# Refining a nanobody against a DUF397 domain-containing protein

The starting design is a nanobody (VHH) that lies along a helical stretch of its target, a DUF397 domain-containing protein from Bacteroidota. It makes contact through its three complementarity-determining regions (CDRs) and part of its framework. All structures and binding outcomes described here come from computer models, and none has been measured.

Target sequence: MCTPTVIARKGNIAVTQCVNCKMVNIWNKSILISFTFSQFSSFVDVTSELEFDDYLESSPGGEEIVVLATPYPDISLVFTREEWYNFFAALAEATYMQEIYRMVHS

Starting nanobody sequence: EVQLVESGGGLVQPGGSLTLSCAASGSISGILVMAWYRQAPGKKRELVAGITDDGRTVYMDSVKGRFTISRDNAKNSVYLQMNSLRAEDTAVYYCAALKRRSRRSVDTRLYWGQGTLVTVSS

Backbone model:
């Protein structure tokens, strides 16, 4: 039985991991995206240099948004500015908390 | 640039208590996690306790039930209440803060204080 640990929470974003299943989950309201540890690390790496202002688009309602590709080609994440900042704050925290949990369980 | 200033260390008898404090100053926006580490003579620096900005905590096993970490986000300060102190708790205790470098959301830096000595001795 996998017992997930919350390793980050920012706004509507939560990141959980299960070391036994070797999975990381990103929870965003109705969406759950599952990663292996390797996939999560790669996702963080490839997105680390992105800036909201460099990739702006308009939503159907005229709101400034960014569309972020996921490892699942038919699924993308759409973010407002605040959602973008919260999402990547959660990823940064999650990365560090993975190290912390490794230290206390080693 | 973040500066971390620890206080509250000292000499205490076994079974006694101490409260360590750490105040963050400077460019403190974007601090995500604050933590206490310790280093005893001849040992590697080890994590003692950590706390996130939303209040989630983690403790090393040997201090669970004896130590409590807390955080005051308004003062950008973290505290470590140490109860039932033992000789093996003798160490230099370091405050650490994980901060986002920029709006490039996953870039972070870990900042360290200079440390405060805790000695548990008769």
């Amino acid at each position: 039985m996998c017992t997930p640990t919350v390793i980050a929470r920012k706004g509507n974003i939560a990141v959980t991991q299960c070391v036994n299943c070797k999975m990381v989950n990103i929870w965003n309201k109705s969406i759950l995206i599952s990663f292996t540890f390797s996939q999560f690390s790669s996702f963080v790496d490839v997105t680390s240099e992105l800036e909201f202002d460099d990739y702006l688009e308009s939503s159907p309602g005229g709101e400034e948004i960014v569309v972020l590709a996921t490892p699942y080609p038919d699924i993308s994440l759409v973010f407002t500015r605040e959602e973008w900042y919260n999402f990547f704050a959660a990823l940064a925290e999650a990365t560090y908390m993975q190290e912390i949990y490794r230290m206390v369980h080693s | 640039e973040v500066q971390l200033v620890e206080s509250g260390g000292g000499l205490v008898q076994p079974g006694g208590s101490l409260t360590l404090s750490c105040a963050a100053s400077g460019s403190i926006s974007g601090i995500l996690v604050m933590a206490w580490y310790r280093q005893a003579p001849g040992k590697k620096r080890e994590l003692v306790a950590g706390i996130t900005d939303d209040g989630r905590t983690v403790y090393m096993d040997s201090v669970k039930g004896r130590f409590t970490i807390s955080r005051d986000n308004a003062k950008n300060s973290v505290y470590l209440q140490m109860n039932s102190l033992r000789a093996e708790d003798t160490a230099v205790y370091y405050c650490a803060a994980l901060k986002r470098r920029s709006r490039r959301s996953v870039d972070t830096r870990l900042y360290w204080g200079q440390g405060t000595l805790v000695t548990v001795s008769s």

Residues are numbered sequentially along each chain, without an antibody numbering scheme. The binder's Val33, Tyr37, Leu98 and Leu110 gather around target Tyr96, while its Leu47 and Val58 meet target Ile100 farther along the helix. CDR2 brings charged side chains toward target Glu93 and the strand running from Val6 to Lys10. CDR3 extends over target Tyr85, Phe88 and Ala89. Each candidate is made from the best design so far, called the current lead, and compared with it.

## 1. V33N

Binder Val33, in CDR1, rests against target Glu93, Tyr96 and Met97. With asparagine in its place, the candidate is far inferior by the score, and no reliable binding pose emerges. Asparagine is close to valine in size, so the likely problem is a polar amide set against a largely nonpolar surface. The starting design remains the current lead.

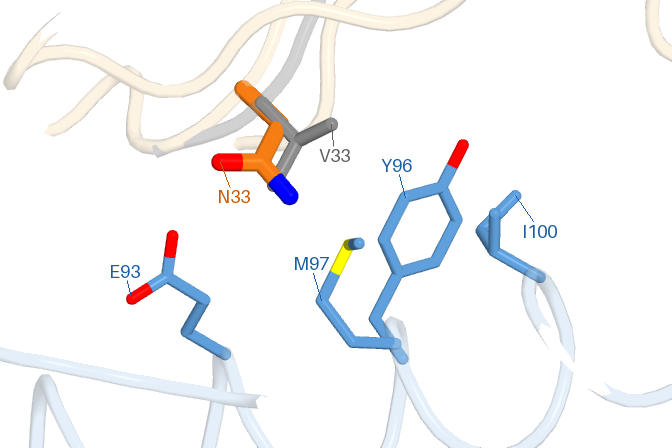
V33N beside target Glu93, Tyr96, Met97 and Ile100, with the old side chain gray, the new one orange and target residues blue. Each close-up shows one of several predicted models, with close polar atoms joined by dashes; the text counts only contacts that most of the models share.

## 2. V33M

The same valine, next to target Tyr96 and Met97, now becomes methionine. This candidate underperforms in silico and is set aside. Its placement on the target is uncertain, but the result suggests that hydrophobicity alone is insufficient and that valine's compact, branched shape matters.

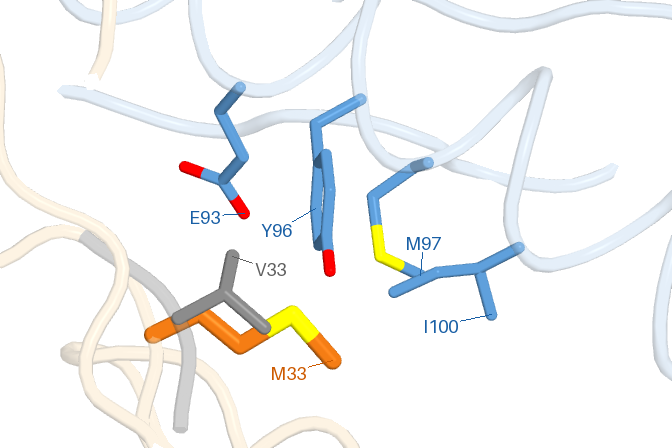
V33M with target Glu93, Tyr96, Met97 and Ile100.

## 3. L98A/R104Y

Two CDR3 residues change together. Leu98, which touches target Tyr96, becomes alanine, and Arg104, which forms a salt bridge with target Glu49 and lies against Glu51, becomes tyrosine. The modelled interface deteriorates sharply, leaving no dependable pose. Lost nonpolar contact, the lost charge pair or both could be responsible, and neither mutation is kept.

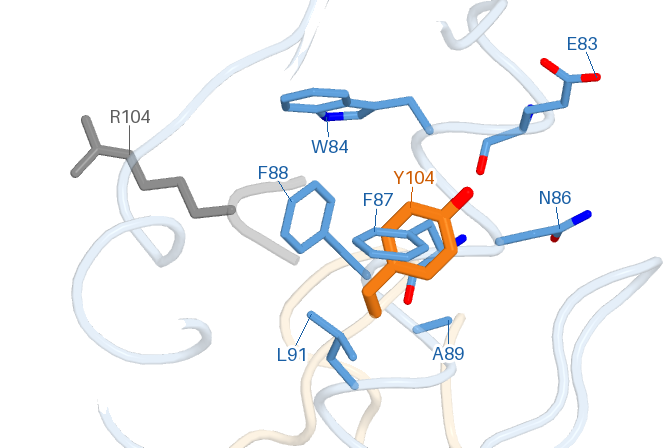
R104Y laid onto the earlier design's pose, near target Trp84, Phe87, Phe88 and Leu91.

## 4. R104E

Binder Arg104 alone changes to glutamate, reversing the charge beside target Glu49 and Glu51. The candidate outperforms the starting design in silico and becomes the current lead.

Glu104 finds different partners, forming a salt bridge with target Arg81 and touching Tyr85, although it also nears the target's negatively charged Asp53. Elsewhere, binder Asp107 is no longer close to the like charge of target Glu49, and binder Leu47 reaches target Met103. The gain may reflect this broader adjustment as much as the new charge pair.

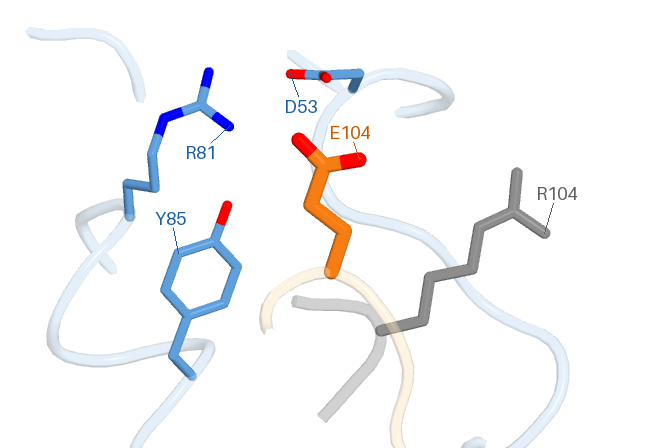
R104E with target Asp53, Arg81 and Tyr85, the old binder laid onto the new pose.

## 5. D107N

Binder Asp107, which now only grazes target Ser48, is replaced by its neutral counterpart, asparagine. The two designs are about level by the score, so the current lead stands. Asn107 brushes target Ser48 and Glu49, and binder Val106 gains contact with target Val44. There is probably little repulsion left here to relieve.

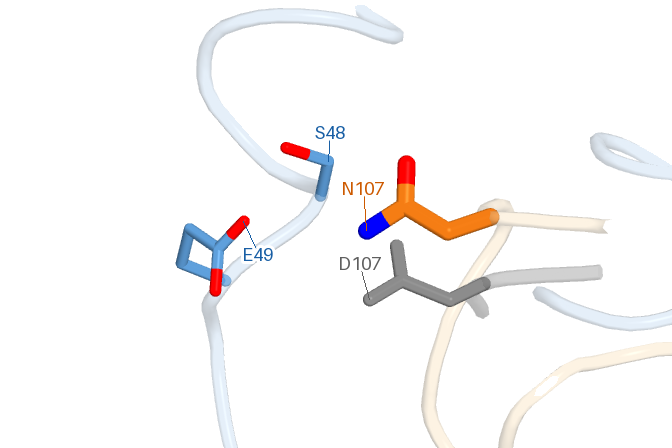
D107N beside target Ser48 and Glu49.

## 6. D53P

In CDR2, the binder's Asp53 pairs with target Lys10 but also sits near the acidic Glu93. Substituting proline leaves predicted binding essentially unchanged, and aspartate is retained. Pro53 makes only glancing contact with target Glu93. Removing an attraction and a repulsion together may have effects that roughly cancel.

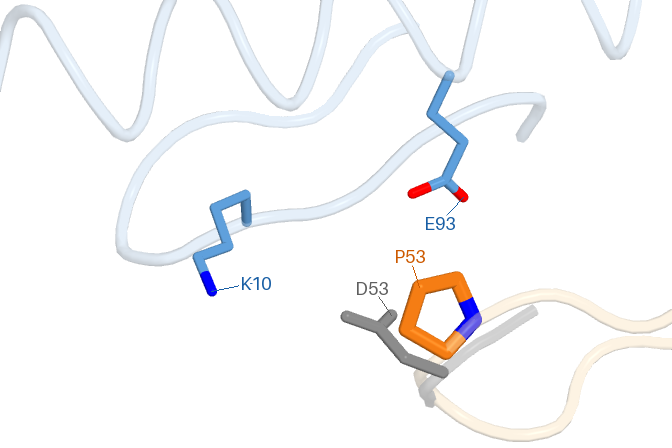
D53P with target Lys10 and Glu93.

## 7. L98A/E104R

Binder Leu98, against target Tyr96, is shortened to alanine, while Glu104, by target Arg81 and Tyr85, returns to arginine. The result is expected to be a much weaker binder and is discarded. It cannot be placed with confidence. Restoring arginine merely undoes the gain of candidate 4, so the larger drop suggests that leucine's contact with target Tyr96 also matters.

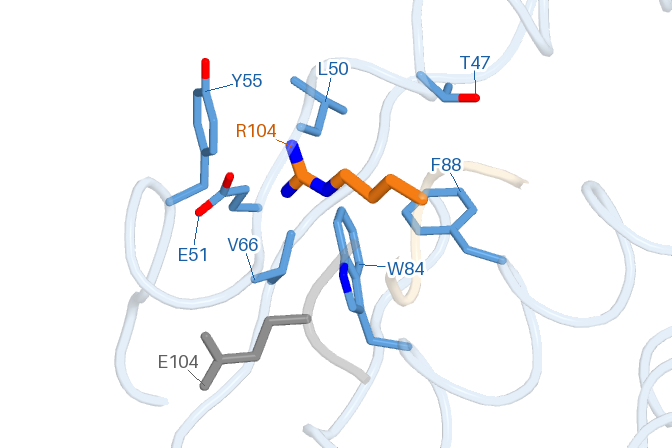
E104R laid onto the earlier design's pose, near target Leu50, Glu51, Tyr55 and Trp84.

## 8. L32F/R56V

Binder Leu32, touching target Ala92 and Glu93, becomes phenylalanine, and Arg56 becomes valine. That arginine lies across target Val6 and Ala8 near Arg9, donates a hydrogen bond to the Val6 backbone and forms a salt bridge with Glu93.

The pair underperforms badly in silico, with no trustworthy pose, and is dropped. Valine cannot reproduce arginine's link between strand and helix, and phenylalanine may crowd the helix, but their effects cannot be separated.

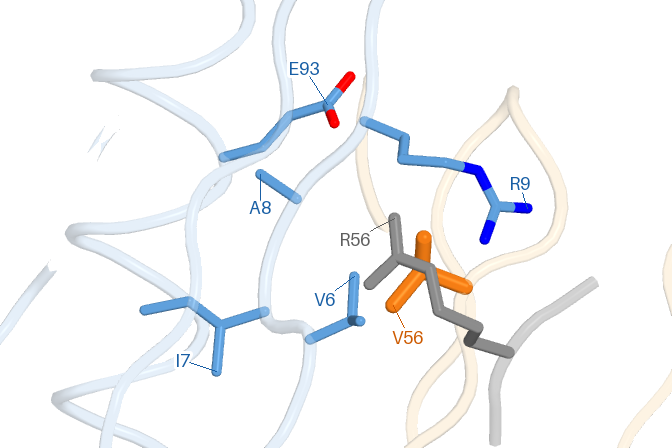
R56V with target Val6, Ile7, Ala8, Arg9 and Glu93.

## 9. V58A/L110Y

Alanine replaces binder Val58, which nestles among target Ile100, Tyr101 and Val104, and tyrosine replaces binder Leu110, beside target Tyr96. By the score, this candidate is far inferior to the current lead. No convincing pose is found. A gap at one hydrophobic site and excess bulk at the other are both plausible causes.

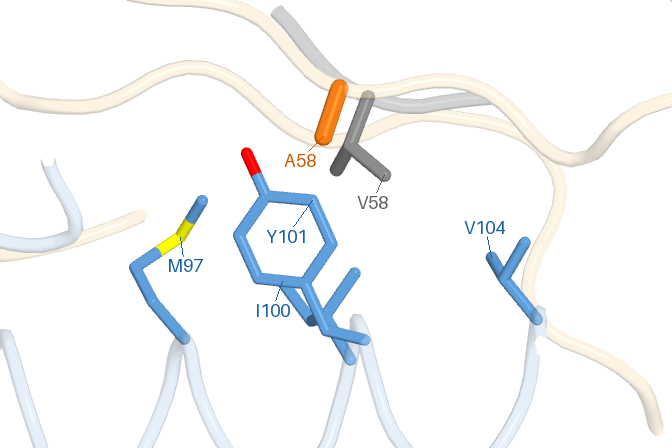
V58A with target Met97, Ile100, Tyr101 and Val104.

## 10. L32K

Lysine takes the place of binder Leu32, next to target Ala92 and Glu93. The modelled interface deteriorates severely, so leucine stays. Although lysine could in principle pair with the glutamate, the complex has no well-defined arrangement. The cost of partly burying a charge may outweigh any such attraction.

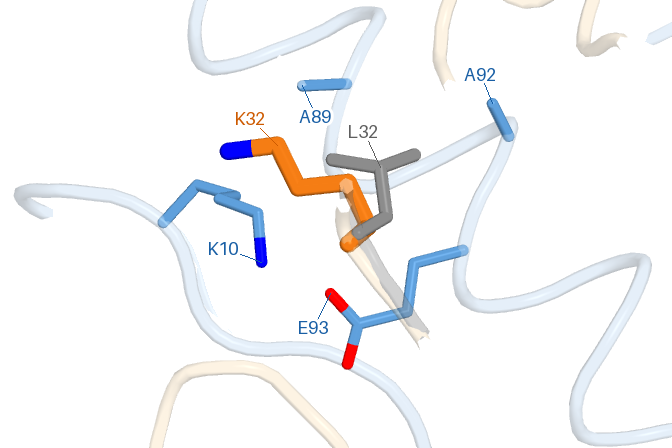
L32K laid onto the earlier design's pose, with target Lys10, Ala89, Ala92 and Glu93.

## 11. R100I

Binder Arg100, in CDR3, touches target Ala89 and donates a hydrogen bond to the backbone of Tyr85. Changing it to isoleucine gives a candidate that is superior by the score, and the current lead now carries R100I/R104E.

The isoleucine lies against target Tyr85 and Ala89, both of which binder Val106 now reaches too, and binder Ser105 meets target Glu51. In exchange, binder Leu32, Thr52 and Glu104 lose contact with target Ala92, Glu93 and Tyr85, respectively. This part of the helix appears to reward nonpolar contact more than the hydrogen bond.

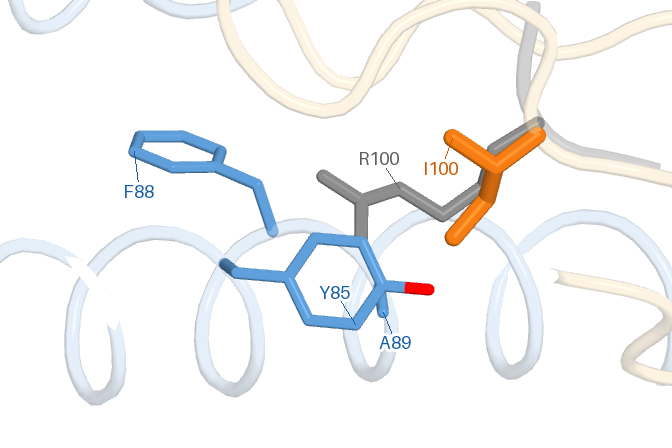
R100I with target Tyr85, Phe88 and Ala89.

## 12. V106L/T108A

Binder Val106, over target Tyr85, Phe88 and Ala89, grows to leucine, while Thr108, against target Ala92, shrinks to alanine. The modelled interface improves, and both mutations join the current lead.

Leu106 covers target Tyr85 and Phe88, whereas Ala108 only skims Phe88 and Ala92. Neighbouring binder residues adjust: Ile100 reaches target Phe88, Leu32 meets target Ala89, and Arg103 forms a salt bridge with target Glu82. Binder Glu104 also escapes the like charge of target Asp53, though binder Ser105 loses target Glu51. The loop seems to fit the helix better, but neither mutation can be credited alone.

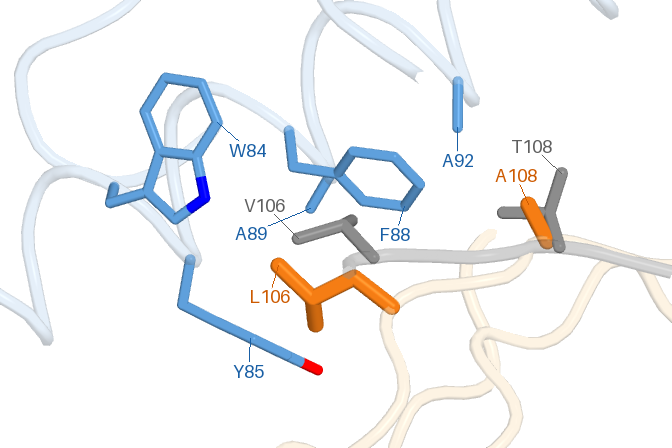
V106L/T108A with target Trp84, Tyr85, Phe88, Ala89 and Ala92.

## 13. T52K

Binder Thr52, a small CDR2 residue in contact with target Met97, becomes lysine. A far weaker binder is predicted, and the mutation is rejected. The nanobody adopts a different pose, in which Lys52 touches target Met103 and Val104 and hydrogen-bonds to the latter's backbone. The original site probably cannot accommodate a long, charged side chain.

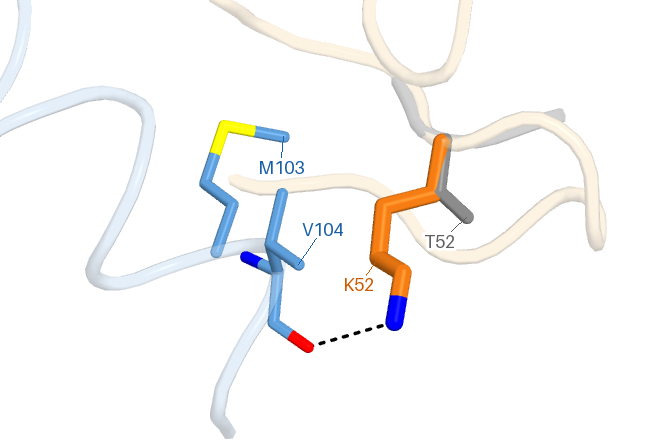
T52K with target Met103 and Val104, the old binder laid onto the new pose.

## 14. I100R

The binder's Ile100, now against target Tyr85, Phe88 and Ala89, reverts to arginine. In silico, the reversion underperforms the current lead. Arg100 touches target Ala89 and Ala92 but misses the aromatic rings, and binder Leu106 loses target Tyr85. Binder Glu104 gains a hydrogen bond to that tyrosine, apparently too little to compensate. As in candidate 11, a hydrophobic side chain seems the better match.

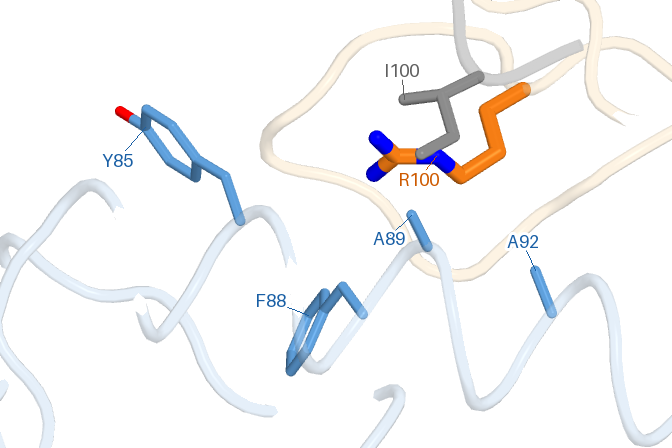
I100R with target Tyr85, Phe88, Ala89 and Ala92.

## 15. V33M

Methionine again replaces binder Val33 at target Glu93, Tyr96 and Met97, this time alongside the altered CDR3. The candidate is inferior by the score, and valine is kept. Met33 retains target Tyr96 and Met97 but trades Glu93 for Ile100, while binder Thr52 loses target Met97. The longer chain may disturb its neighbour, consistent with the preference for compactness suggested by candidate 2.

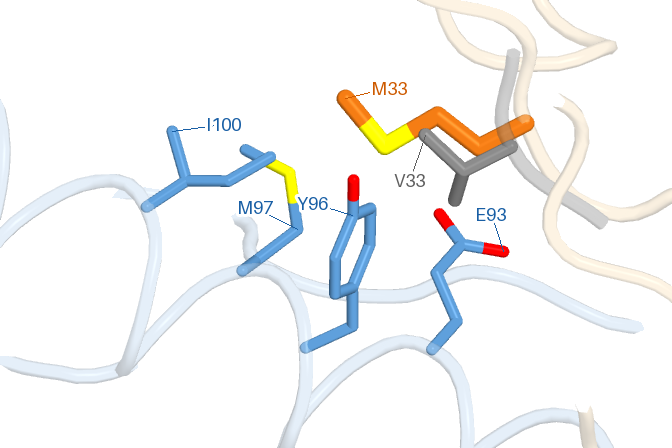
V33M among target Glu93, Tyr96, Met97 and Ile100.

## 16. R103F/L110I

Binder Arg103, which pairs with target Glu82 and leans on Tyr85, becomes phenylalanine, and Leu110, at target Tyr96, becomes isoleucine. This combination is expected to be a weaker binder and is not carried forward.

Each new side chain keeps its tyrosine contact, but the salt bridge disappears and binder Glu104 again approaches target Asp53. Poorer electrostatics is a reasonable explanation, although isoleucine's different branching could contribute.

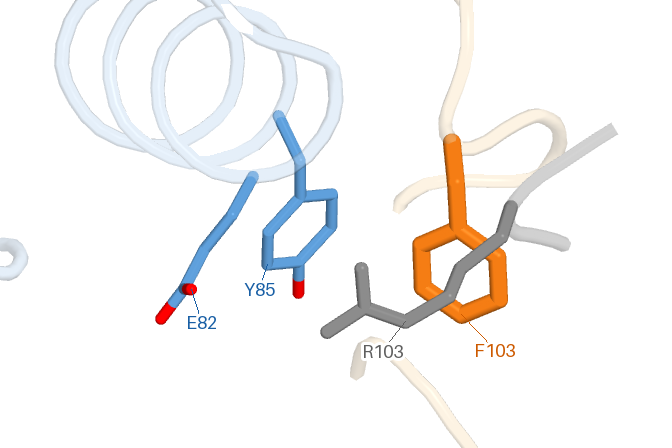
R103F with target Glu82 and Tyr85.

## 17. Y59I

Binder Tyr59, in CDR2, scarcely reaches target Val104. With isoleucine there, the modelled interface holds steady, and the current lead is unchanged. Ile59 is just as peripheral, which probably explains why the exchange matters so little.

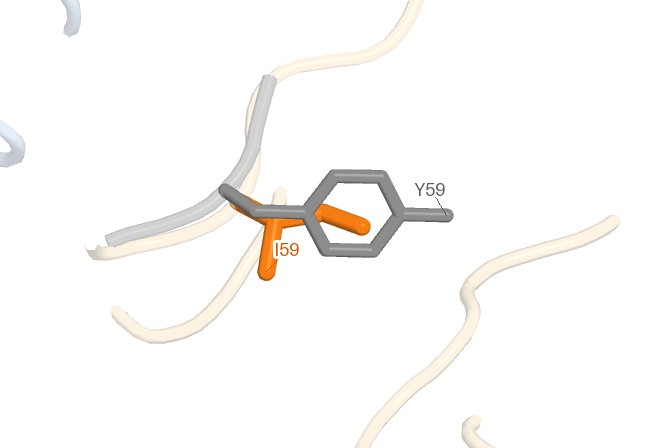
Y59I, with no target residue close enough to be drawn.

## 18. T52H

Histidine is substituted for binder Thr52, beside target Met97. The candidate underperforms in silico, so threonine remains. His52 keeps the methionine contact and adds a hydrogen bond to target Glu93, whose charge is no longer close to binder Asp54. However, binder Val58 loses target Val104. These mixed changes do not fully explain the result, but together with T52K they suggest limited room.

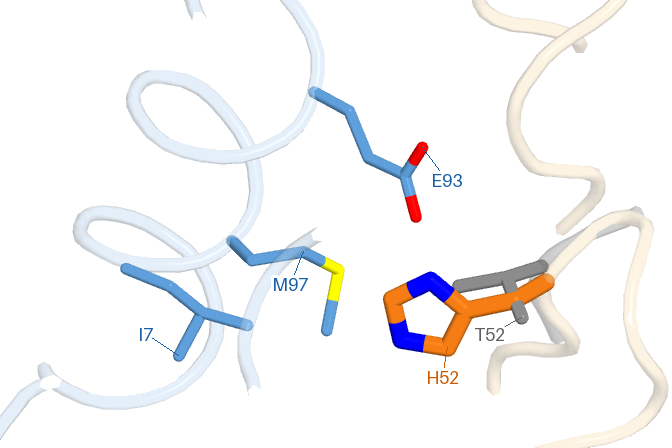
T52H with target Ile7, Glu93 and Met97.

## 19. D53S/I100R

Binder Asp53, paired with target Lys10 and near Glu93, becomes serine, while binder Ile100, on target Tyr85, Phe88 and Ala89, becomes arginine. The modelled interface deteriorates, and neither mutation is adopted.

Ser53 has no consistent partner. Arg100 touches target Ala89 and bonds to the Tyr85 backbone, but binder Leu106 again loses that tyrosine. Because I100R alone is unfavorable in candidate 14, it could account for this decline, leaving serine's effect unresolved.

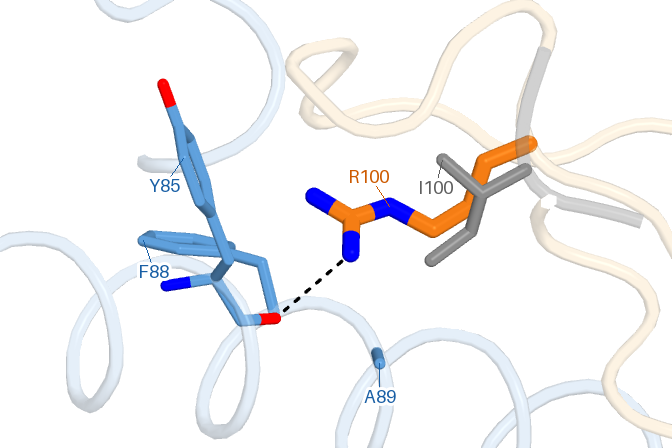
I100R beside target Tyr85, Phe88 and Ala89.

## The final design and what the target favors

The best design overall is candidate 12, which carries R100I/R104E/V106L/T108A, all in CDR3. It is far superior to the starting design by the score, and its interface is predicted with confidence.

Final nanobody sequence: EVQLVESGGGLVQPGGSLTLSCAASGSISGILVMAWYRQAPGKKRELVAGITDDGRTVYMDSVKGRFTISRDNAKNSVYLQMNSLRAEDTAVYYCAALKIRSRESLDARLYWGQGTLVTVSS

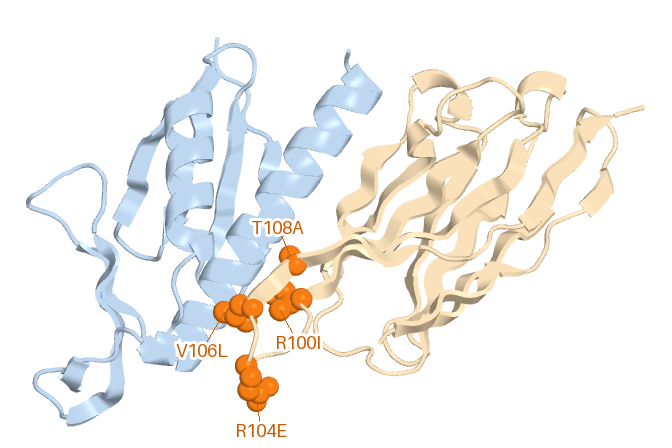
The final complex, with the target pale blue, the binder pale orange and the side chains of R100I/R104E/V106L/T108A as orange spheres.

The predictions favor a binder that covers the target's helical face with well-fitted nonpolar side chains. The clearest preferences are for valine at binder position 33, against target Tyr96 and Met97, a small residue such as threonine at 52, and isoleucine over arginine at 100, against target Tyr85, Phe88 and Ala89. Leucine is favored over lysine at binder position 32, and Leu106 with Ala108 is favored as a pair. Combined mutations give less direct support for keeping binder Val58, Leu98 and Leu110. Framework Tyr37 and Leu47 also contact the helix, but remain untested.

Around this core, the favored model places binder Arg56 and Arg103 opposite target Glu93 and Glu82, and binder Asp53 and Asp54 opposite target Lys10 and Arg9. Glutamate is preferred to arginine at binder position 104, although its salt bridge is not among the final design's main contacts. Binder positions 53, 59 and 107 tolerate the single mutations tried.

The predictions argue against polar or longer side chains at binder position 33, bulky ones at 52, and positive charge at 32 or 100. They also discourage giving up nonpolar contact along the helix in exchange for an added hydrogen bond.